Side-chain swaps in a nanobody against a DUF6894 protein

The target is a DUF6894 domain-containing protein from Methylobacterium.

Target sequence: MPRFFFHLRHAPGPDGLARDPEGDALPGPGEARAHALAIARGLIARTRVHAVRDWFACTFEVTDEDDRPVMAVPFSDTVMADED

Starting nanobody, numbered sequentially along the chain: QVQLVESGGGLVQPGGSLRLSCAASGFTFSDNAMTWVRQAPGKGPEWIAVITDDGFKFRTDSTKGRFTISRDNAKNTLYLQMTSLKPEDTALYYCAKDDDDDPDREYRGPGTQVTVSS

In silico complex, binder last:
């Protein structure tokens, strides 16, 4: 199963990217996006750290094992209209 | 009362390793994200790594992957494993948590000194 890394973009520039050291093994990019949103919802709901003043301004920059970009998932994507 | 007490610092040669510990009490450790921060002489605080209550980790790129955060919830203890230490890593290292109710309040320990020198 491919491994995806969910690097936290919390500010511009090289000092504003906090790296995910472990990654997660997931079947593909669709599952990686769902996982990114799940982590983001948890951070928004419960995690307070001085490094990040506004979670909704953050983005996950998702890469594969070779540090190749796969997708960007803004934390604002966690705010979705409900669907029945 | 929240208490955080760091240990494991000391004098080490370049290329060496240290494992820092942070003993926590006075709150439900397993429900809290924890942070390692360092402060070099004459510099502002620099956060190093965060571990969330459910185990997600993110770390500053400035240490180039040499430092690993972990936690042992059974022992109420936070760890920082440091490897390939360099003189620029010389700093006071402390653990921190934000208050559950006041977003502007941070609790930290007194810190443990790490000195990397030949």
């Amino acid at each position: 199963m491919p491994r995806f890394f969910f690097h936290l973009r919390h500010a511009p520039g090289p000092d504003g990217l906090a790296r995910d050291p472990e990654g997660d093994a997931l079947p593909g990019p669709g599952e990686a996006r769902a996982h990114a949103l799940a982590i983001a919802r948890g951070l928004i709901a419960r995690t307070r750290v001085h490094a990040v003043r506004d979670w909704f301004a953050c983005t996950f920059e998702v890469t594969d094992e070779d540090d190749r970009p796969v997708m960007a998932v803004p934390f604002s994507d966690t705010v979705m209209a409900d669907e029945d | 009362q929240v208490q955080l007490v760091e240990s494991g610092g000391g004098l080490v040669q370049p290329g060496g390793s240290l494992r820092l510990s942070c003993a926590a009490s006075g709150f439900t450790f397993s429900d809290n994200a924890m942070t390692w921060v360092r402060q070099a002489p004459g510099k502002g605080p620099e956060w190093i790594a965060v571990i969330t209550d459910d185990g997600f980790k993110f770390r500053t790129d400035s240490t180039k992957g040499r430092f690993t955060i972990s936690r042992d919830n059974a022992k109420n203890t936070l760890y920082l494993q440091m490897t390939s230490l360099k003189p620029e890593d010389t700093a006071l290292y402390y653990c921190a948590k934000d208050d559950d109710d006041d977003p502007d309040r941070e609790y930290r320990g007194p810190g443990t000194q790490v000195t990397v020198s030949s």

All the structures and binding effects described here are predicted by computation, and none has been measured.

1. The first candidate carries F58R in the nanobody's CDR2. Phe58 rests against the target's Trp55 and two of its strand residues, Leu8 and Ala18. Computed binding goes down sharply, and the starting design remains the parent. Arg58 keeps the Ala18 contact, forms a salt bridge with target Asp20 and hydrogen-bonds to the backbone of target Phe6, but it leaves Leu8 and Trp55. The binder's Phe56 also shifts away from Phe6 and Asp20. The new polar bonds probably cannot pay for putting a charge into a hydrophobic patch.

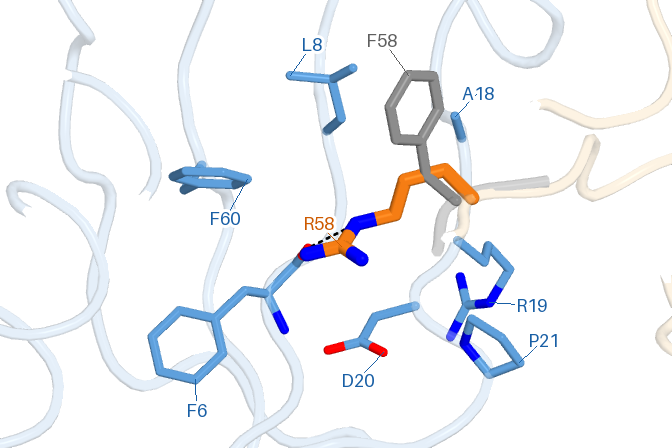
F58R near target Phe6, Leu8, Ala18 and Asp20, with the old side chain in gray, the new one in orange and target residues in blue. In every panel, a dashed line is a polar contact in that particular model; the text goes by what most predictions agree on, which may be fewer bonds.

2. Next door in CDR2, K57R replaces a lysine that lies along the target's loop residues Pro21 and Glu22 and pairs its charge with the latter. The swap is predicted to weaken binding greatly. Arg57 retains the salt bridge and the Pro21 contact, losing only the packing against Glu22. The broad guanidinium group may fit this loop less well than lysine's slimmer tip, though the contacts hardly explain so large a drop.

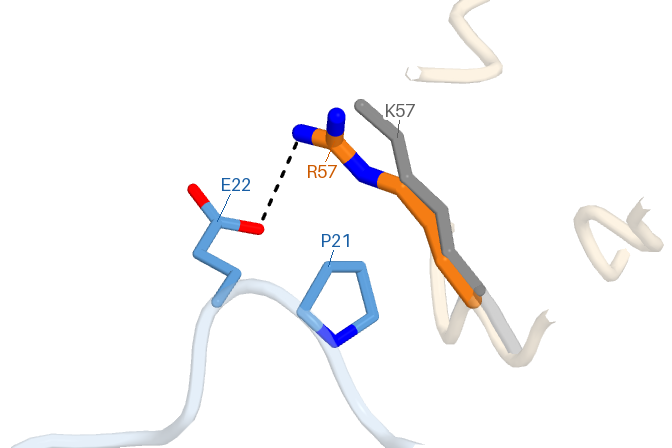
K57R beside target Pro21 and Glu22.

3. D100E lengthens an acidic CDR3 residue that only grazes Arg48 in a target loop. Predicted binding is essentially unchanged, and the swap is not kept. Glu100 hydrogen-bonds to Arg48 through its own backbone, so the extra reach of the carboxylate seems to go unused.

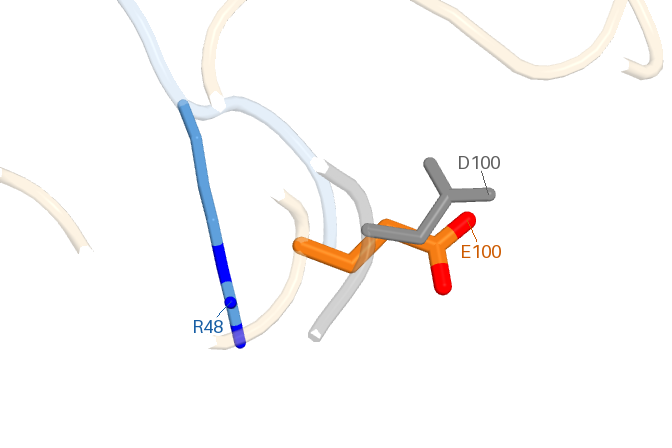
D100E with target Arg48.

4. F58L puts a smaller, aliphatic side chain in place of the CDR2 ring that touches target Leu8, Ala18 and Trp55. This candidate comes out ahead in the prediction and becomes the parent. Leu58 holds on to Leu8 and Ala18 and meets Asp20 instead of Trp55. Elsewhere, binder Ala33 gains contact with target Thr47, and the framework's Trp47 trades target His10 for Val49. A compact hydrophobic residue plausibly covers the strand surface while letting the rest of the nanobody settle more comfortably.

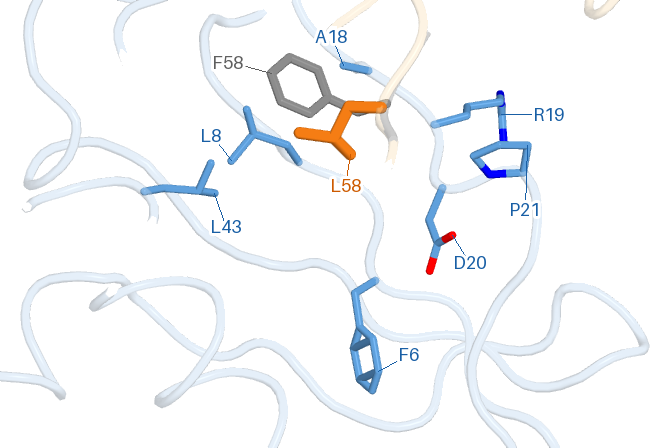
F58L among target residues including Leu8, Ala18, Asp20 and Leu43.

5. V50A trims a CDR2 valine that sits against the target's loop residue Val49. Predicted binding is much reduced relative to the new parent. Ala50 scarcely reaches Val49, and the other contacts stay as they were. The likely cost is the loss of a snug fit between two valines, with a gap left where the methyl groups used to be.

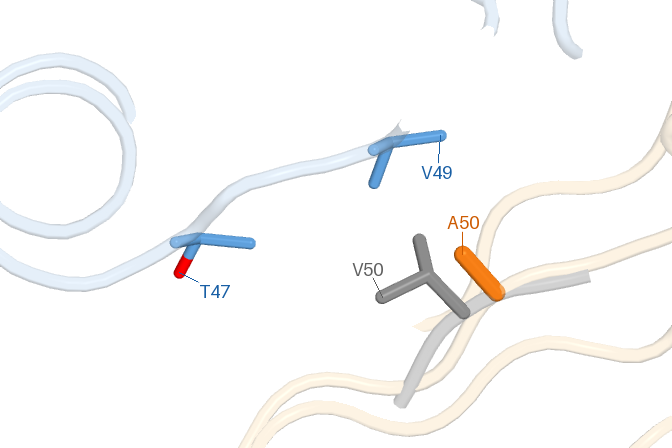
V50A next to target Thr47 and Val49.

6. In CDR2, D53Y replaces an aspartate that forms a salt bridge with Arg46 on a target helix. Computed binding stays about level, so the parent keeps its aspartate. Tyr53 lies against Arg46 and hydrogen-bonds to it. Aromatic rings are good partners for arginine, and this arrangement appears to be worth about as much as the ion pair.

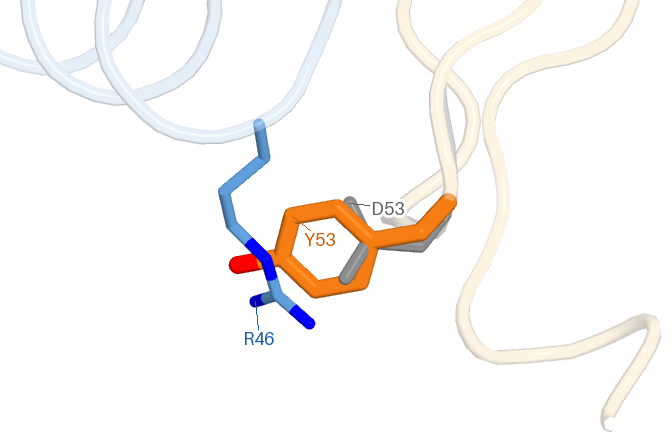
D53Y with target Arg46.

7. D98E adds a methylene to a CDR3 aspartate that leans on target Arg48. The candidate comes out roughly even with the parent in the prediction and is set aside. Glu98 makes the same contact with the same charge, which suggests that the exact length of this side chain matters little.

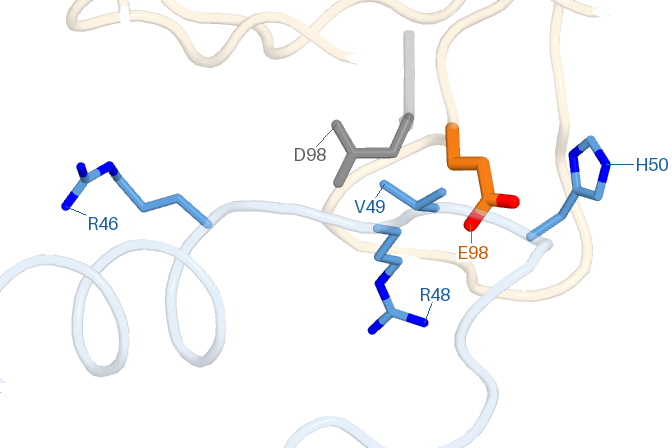
D98E near target Arg46, Arg48, Val49 and His50.

8. Further along CDR3, P103L changes a proline whose backbone accepts a hydrogen bond from target Arg48. There is no appreciable change in predicted binding, and proline stays. Leu103 makes a packing contact with Arg48 in place of the hydrogen bond, apparently exchanging one modest interaction for another.

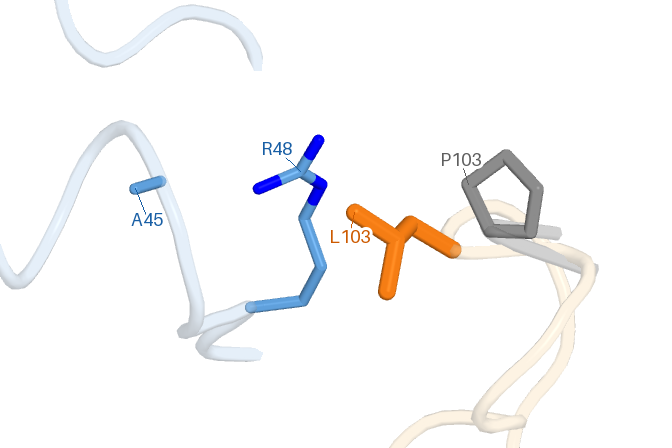
P103L beside target Ala45 and Arg48.

9. R105Y exchanges a CDR3 arginine that has no lasting contact with the target for a neutral aromatic residue. Computed binding holds about steady, and the parent is retained. Tyr105 finds no regular partner either, so this position probably lies too far from the target for its chemistry to count.

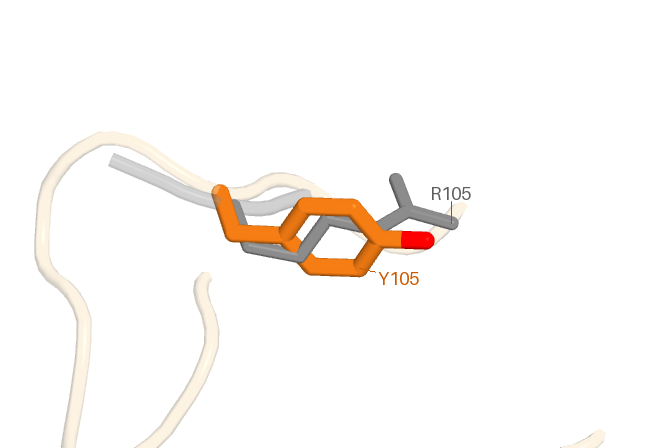
R105Y, with no target residue close enough to be drawn.

10. D53W puts a bulky indole where the CDR2 aspartate pairs with target Arg46. Predicted binding is again about the same, and the swap is not carried forward. Trp53 rests on Arg46 with neither a salt bridge nor a hydrogen bond. Taken with the tyrosine result, this suggests that Arg46 accepts an acid or an aromatic partner about equally well.

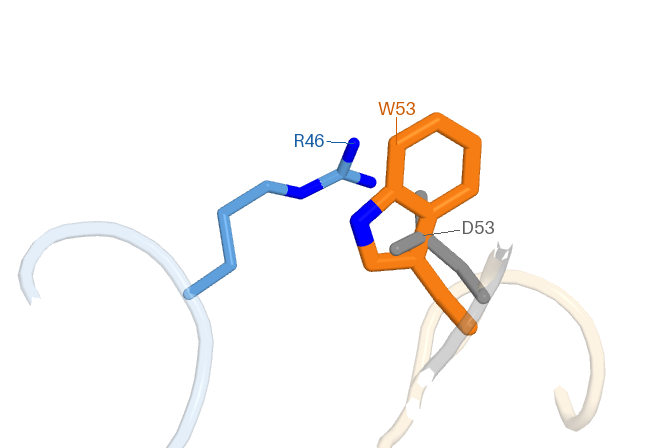
D53W with target Arg46.

11. In CDR1, A33R introduces a long, charged side chain where the parent's alanine touches target Thr47. This candidate comes out behind in the prediction. Arg33 still contacts Thr47 and adds a hydrogen bond to the backbone of target Arg48, but the salt bridges from binder Asp53 to target Arg46 and from binder Asp61 to target Arg19 disappear. Extra bulk and positive charge beside an arginine-rich stretch of the target may unsettle the wider interface.

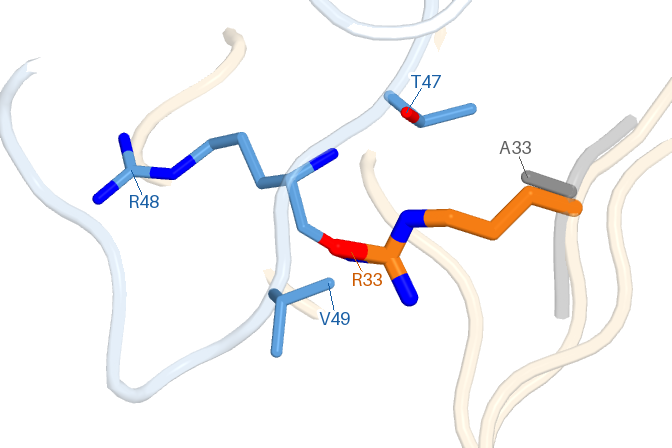
A33R alongside target Thr47, Arg48 and Val49.

12. R59M removes the charge from a CDR2 residue that lies against target Pro21 and shares a backbone-to-backbone hydrogen bond with target Arg19. Computed binding goes up, and this candidate, carrying both F58L and R59M, becomes the parent. Met59 preserves both interactions. Around it, binder Asp61 gains a main-chain hydrogen bond with target Leu17, binder Trp47 recovers target His10, and binder Pro103 settles against target Arg48. Methionine suits the nonpolar proline ring, and removing a positive charge near Arg19 may let the two backbones pair more fully.

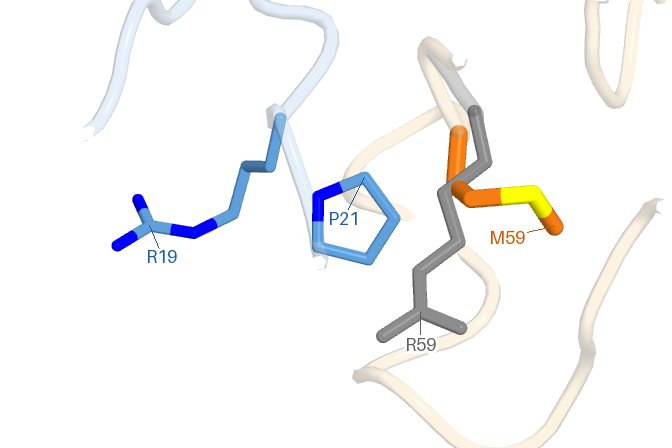
R59M with target Arg19 and Pro21.

13. F56M substitutes a flexible chain for the CDR2 ring that nestles among the target's strand residues Phe6 and Phe60, helix residue Ile39 and loop residue Asp20. The swap is predicted to weaken binding. Met56 still reaches Asp20 and Ile39 but loses both phenylalanines. Hydrophobic character alone seems insufficient in this pocket, which probably rewards the shape of a ring packed against other rings.

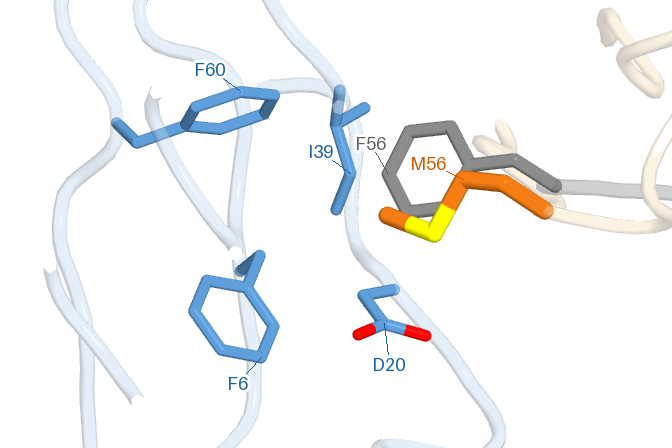
F56M among target Phe6, Asp20, Ile39 and Phe60.

14. F56Y adds a hydroxyl to that same ring, in its pocket of target Phe6, Asp20, Ile39 and Phe60. Predicted binding is reduced. Tyr56 keeps all of those neighbours and even hydrogen-bonds to the backbone of Phe6, while binder Trp47 loses touch with target His10. The contacts offer no clear explanation, but burying the hydroxyl and making room for it may cost more than its hydrogen bond returns.

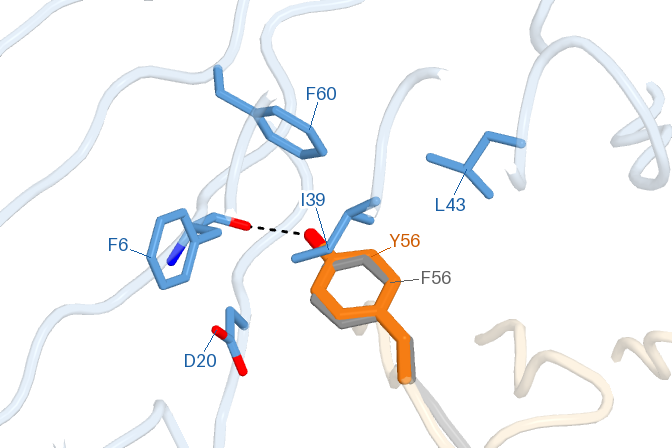
F56Y surrounded by target Phe6, Asp20, Ile39, Leu43 and Phe60.

15. T52I places a larger, nonpolar residue where a CDR2 threonine just brushes target Leu43 and Thr47. Against the parent, computed binding goes down. Ile52 makes fuller contact with Leu43 on the helix, and binder Trp47 again loses target His10. The added bulk might nudge the nanobody out of position, or the threonine hydroxyl might help shape CDR2, but the contacts do not settle the matter.

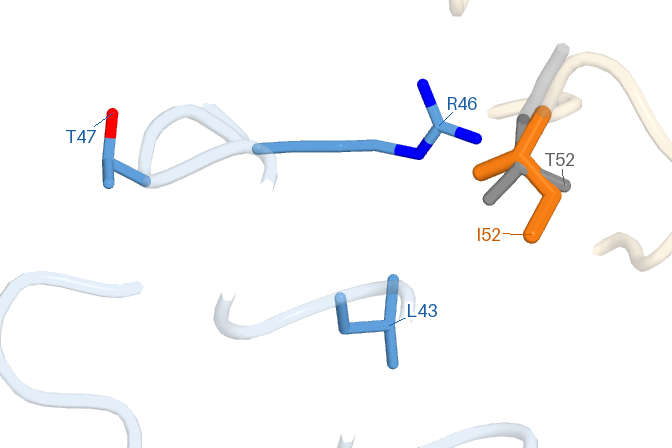
T52I near target Leu43, Arg46 and Thr47.

16. L58F restores the original phenylalanine, now alongside Met59, in place of the leucine that covers target Leu8 and Ala18. The candidate comes out far behind in the prediction. Phe58 touches both residues and also target Leu43, yet binder Ala33 and Pro103 lose their packing against target Thr47 and Arg48, and binder Asp61 loses its main-chain bond to target Leu17. This supports the idea that the ring is too bulky to let the rest of the interface close.

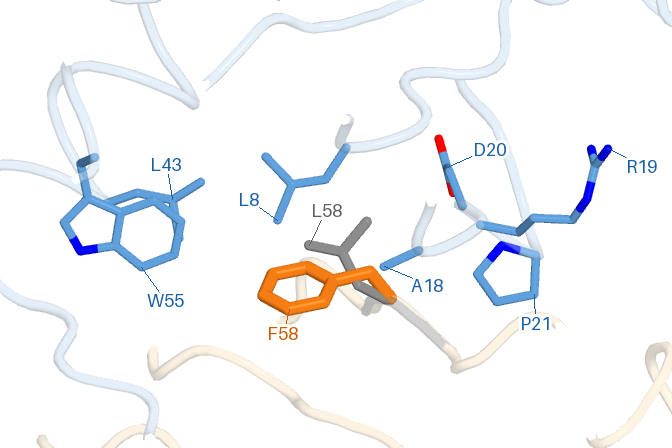
L58F among target residues including Leu8, Ala18, Leu43 and Trp55.

17. K57T shortens and neutralizes the CDR2 lysine that runs along target Pro21 and Glu22 and forms a salt bridge with the glutamate. The prediction is for weaker binding. Thr57 only skims the target from Arg19 to Glu22, and the salt bridge is gone. Since arginine keeps the charge and also falls short, the position appears to need lysine's particular combination of reach, shape and charge.

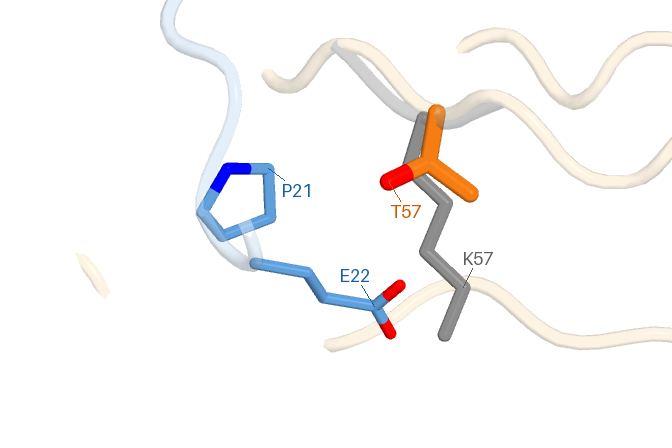
K57T beside target Pro21 and Glu22.

18. D31K reverses the charge of a CDR1 residue with no persistent target contact. Predicted binding is practically unchanged, so Asp31 stays. Lys31 likewise engages nothing steadily, presumably because it sits outside the interface. Binder Pro103 loses its packing against target Arg48, which hints that this contact is worth little by itself.

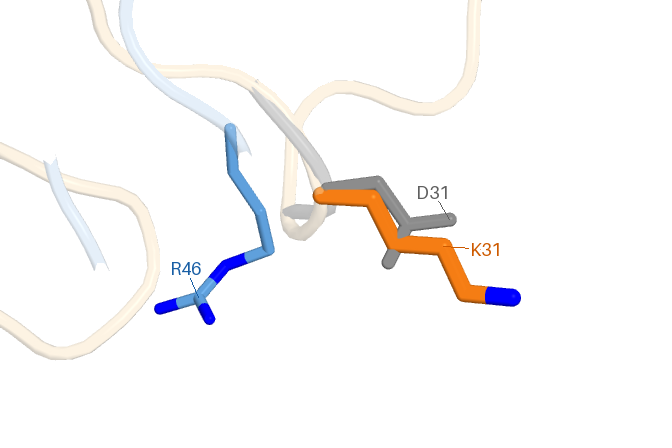
D31K with target Arg46.

19. F56L puts a branched aliphatic side chain in place of the CDR2 ring that contacts target Phe6, Asp20, Ile39 and Phe60. Computed binding goes down steeply, and the parent stands. Leu56 loses all those partners and touches only target Leu43. The binder's Ala33, Trp47 and Pro103 also give up their packing against target Thr47, His10 and Arg48, respectively. Leucine is probably too short and the wrong shape to fill the pocket, and the wider interface seems to loosen as a result.

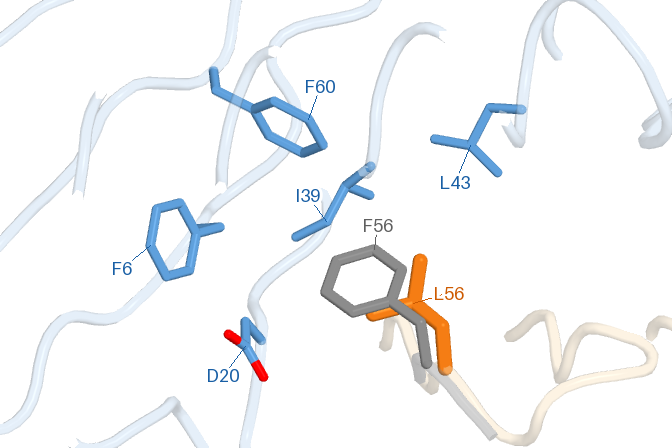
F56L with target Phe6, Asp20, Ile39, Leu43 and Phe60.

The best design overall carries F58L and R59M. Its predicted binding is greatly improved over the start, and its interface is modelled with confidence.

Final sequence: QVQLVESGGGLVQPGGSLRLSCAASGFTFSDNAMTWVRQAPGKGPEWIAVITDDGFKLMTDSTKGRFTISRDNAKNTLYLQMTSLKPEDTALYYCAKDDDDDPDREYRGPGTQVTVSS

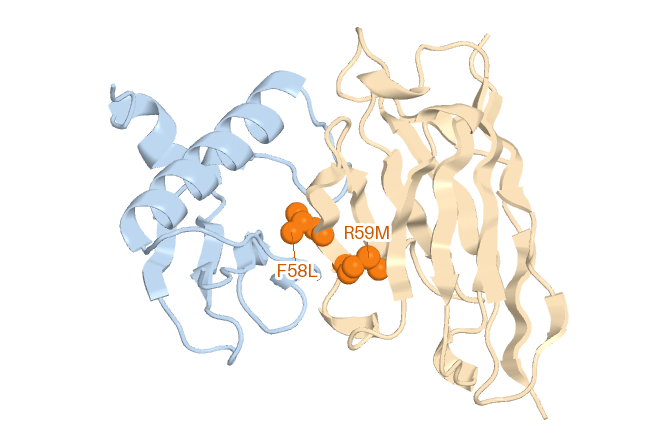
The whole final complex, with the target in pale blue, the binder in pale orange and the side chains changed by F58L and R59M as orange spheres.

The predictions favor a binder that grips this target mainly through CDR2, with closely matched side chains at positions 56 to 59. Position 56 does best with phenylalanine in the pocket lined by target Phe6, Ile39 and Phe60, where methionine, tyrosine and especially leucine fall short. Position 57 prefers lysine to arginine or threonine for reaching target Glu22. Position 58 favors a compact hydrophobic leucine over target Leu8 and Ala18, and position 59 favors neutral methionine over arginine, with its backbone bonded to target Arg19. Nearby, the binder's Val50 needs its bulk against target Val49, which binder Thr35 and Trp47 also contact, although neither is varied here.

The edges are more forgiving in the predictions. Position 53 can meet target Arg46 with an acid or an aromatic ring, and the swaps tried at position 31 and in CDR3 make little difference. The changes to avoid are arginine at 33 or 58, a return to phenylalanine at 58, isoleucine at 52 and alanine at 50. An extra hydrogen bond or salt bridge is not enough to improve computed binding here, and the favored designs are those in which well-sized nonpolar side chains appear to let the whole surface fit together.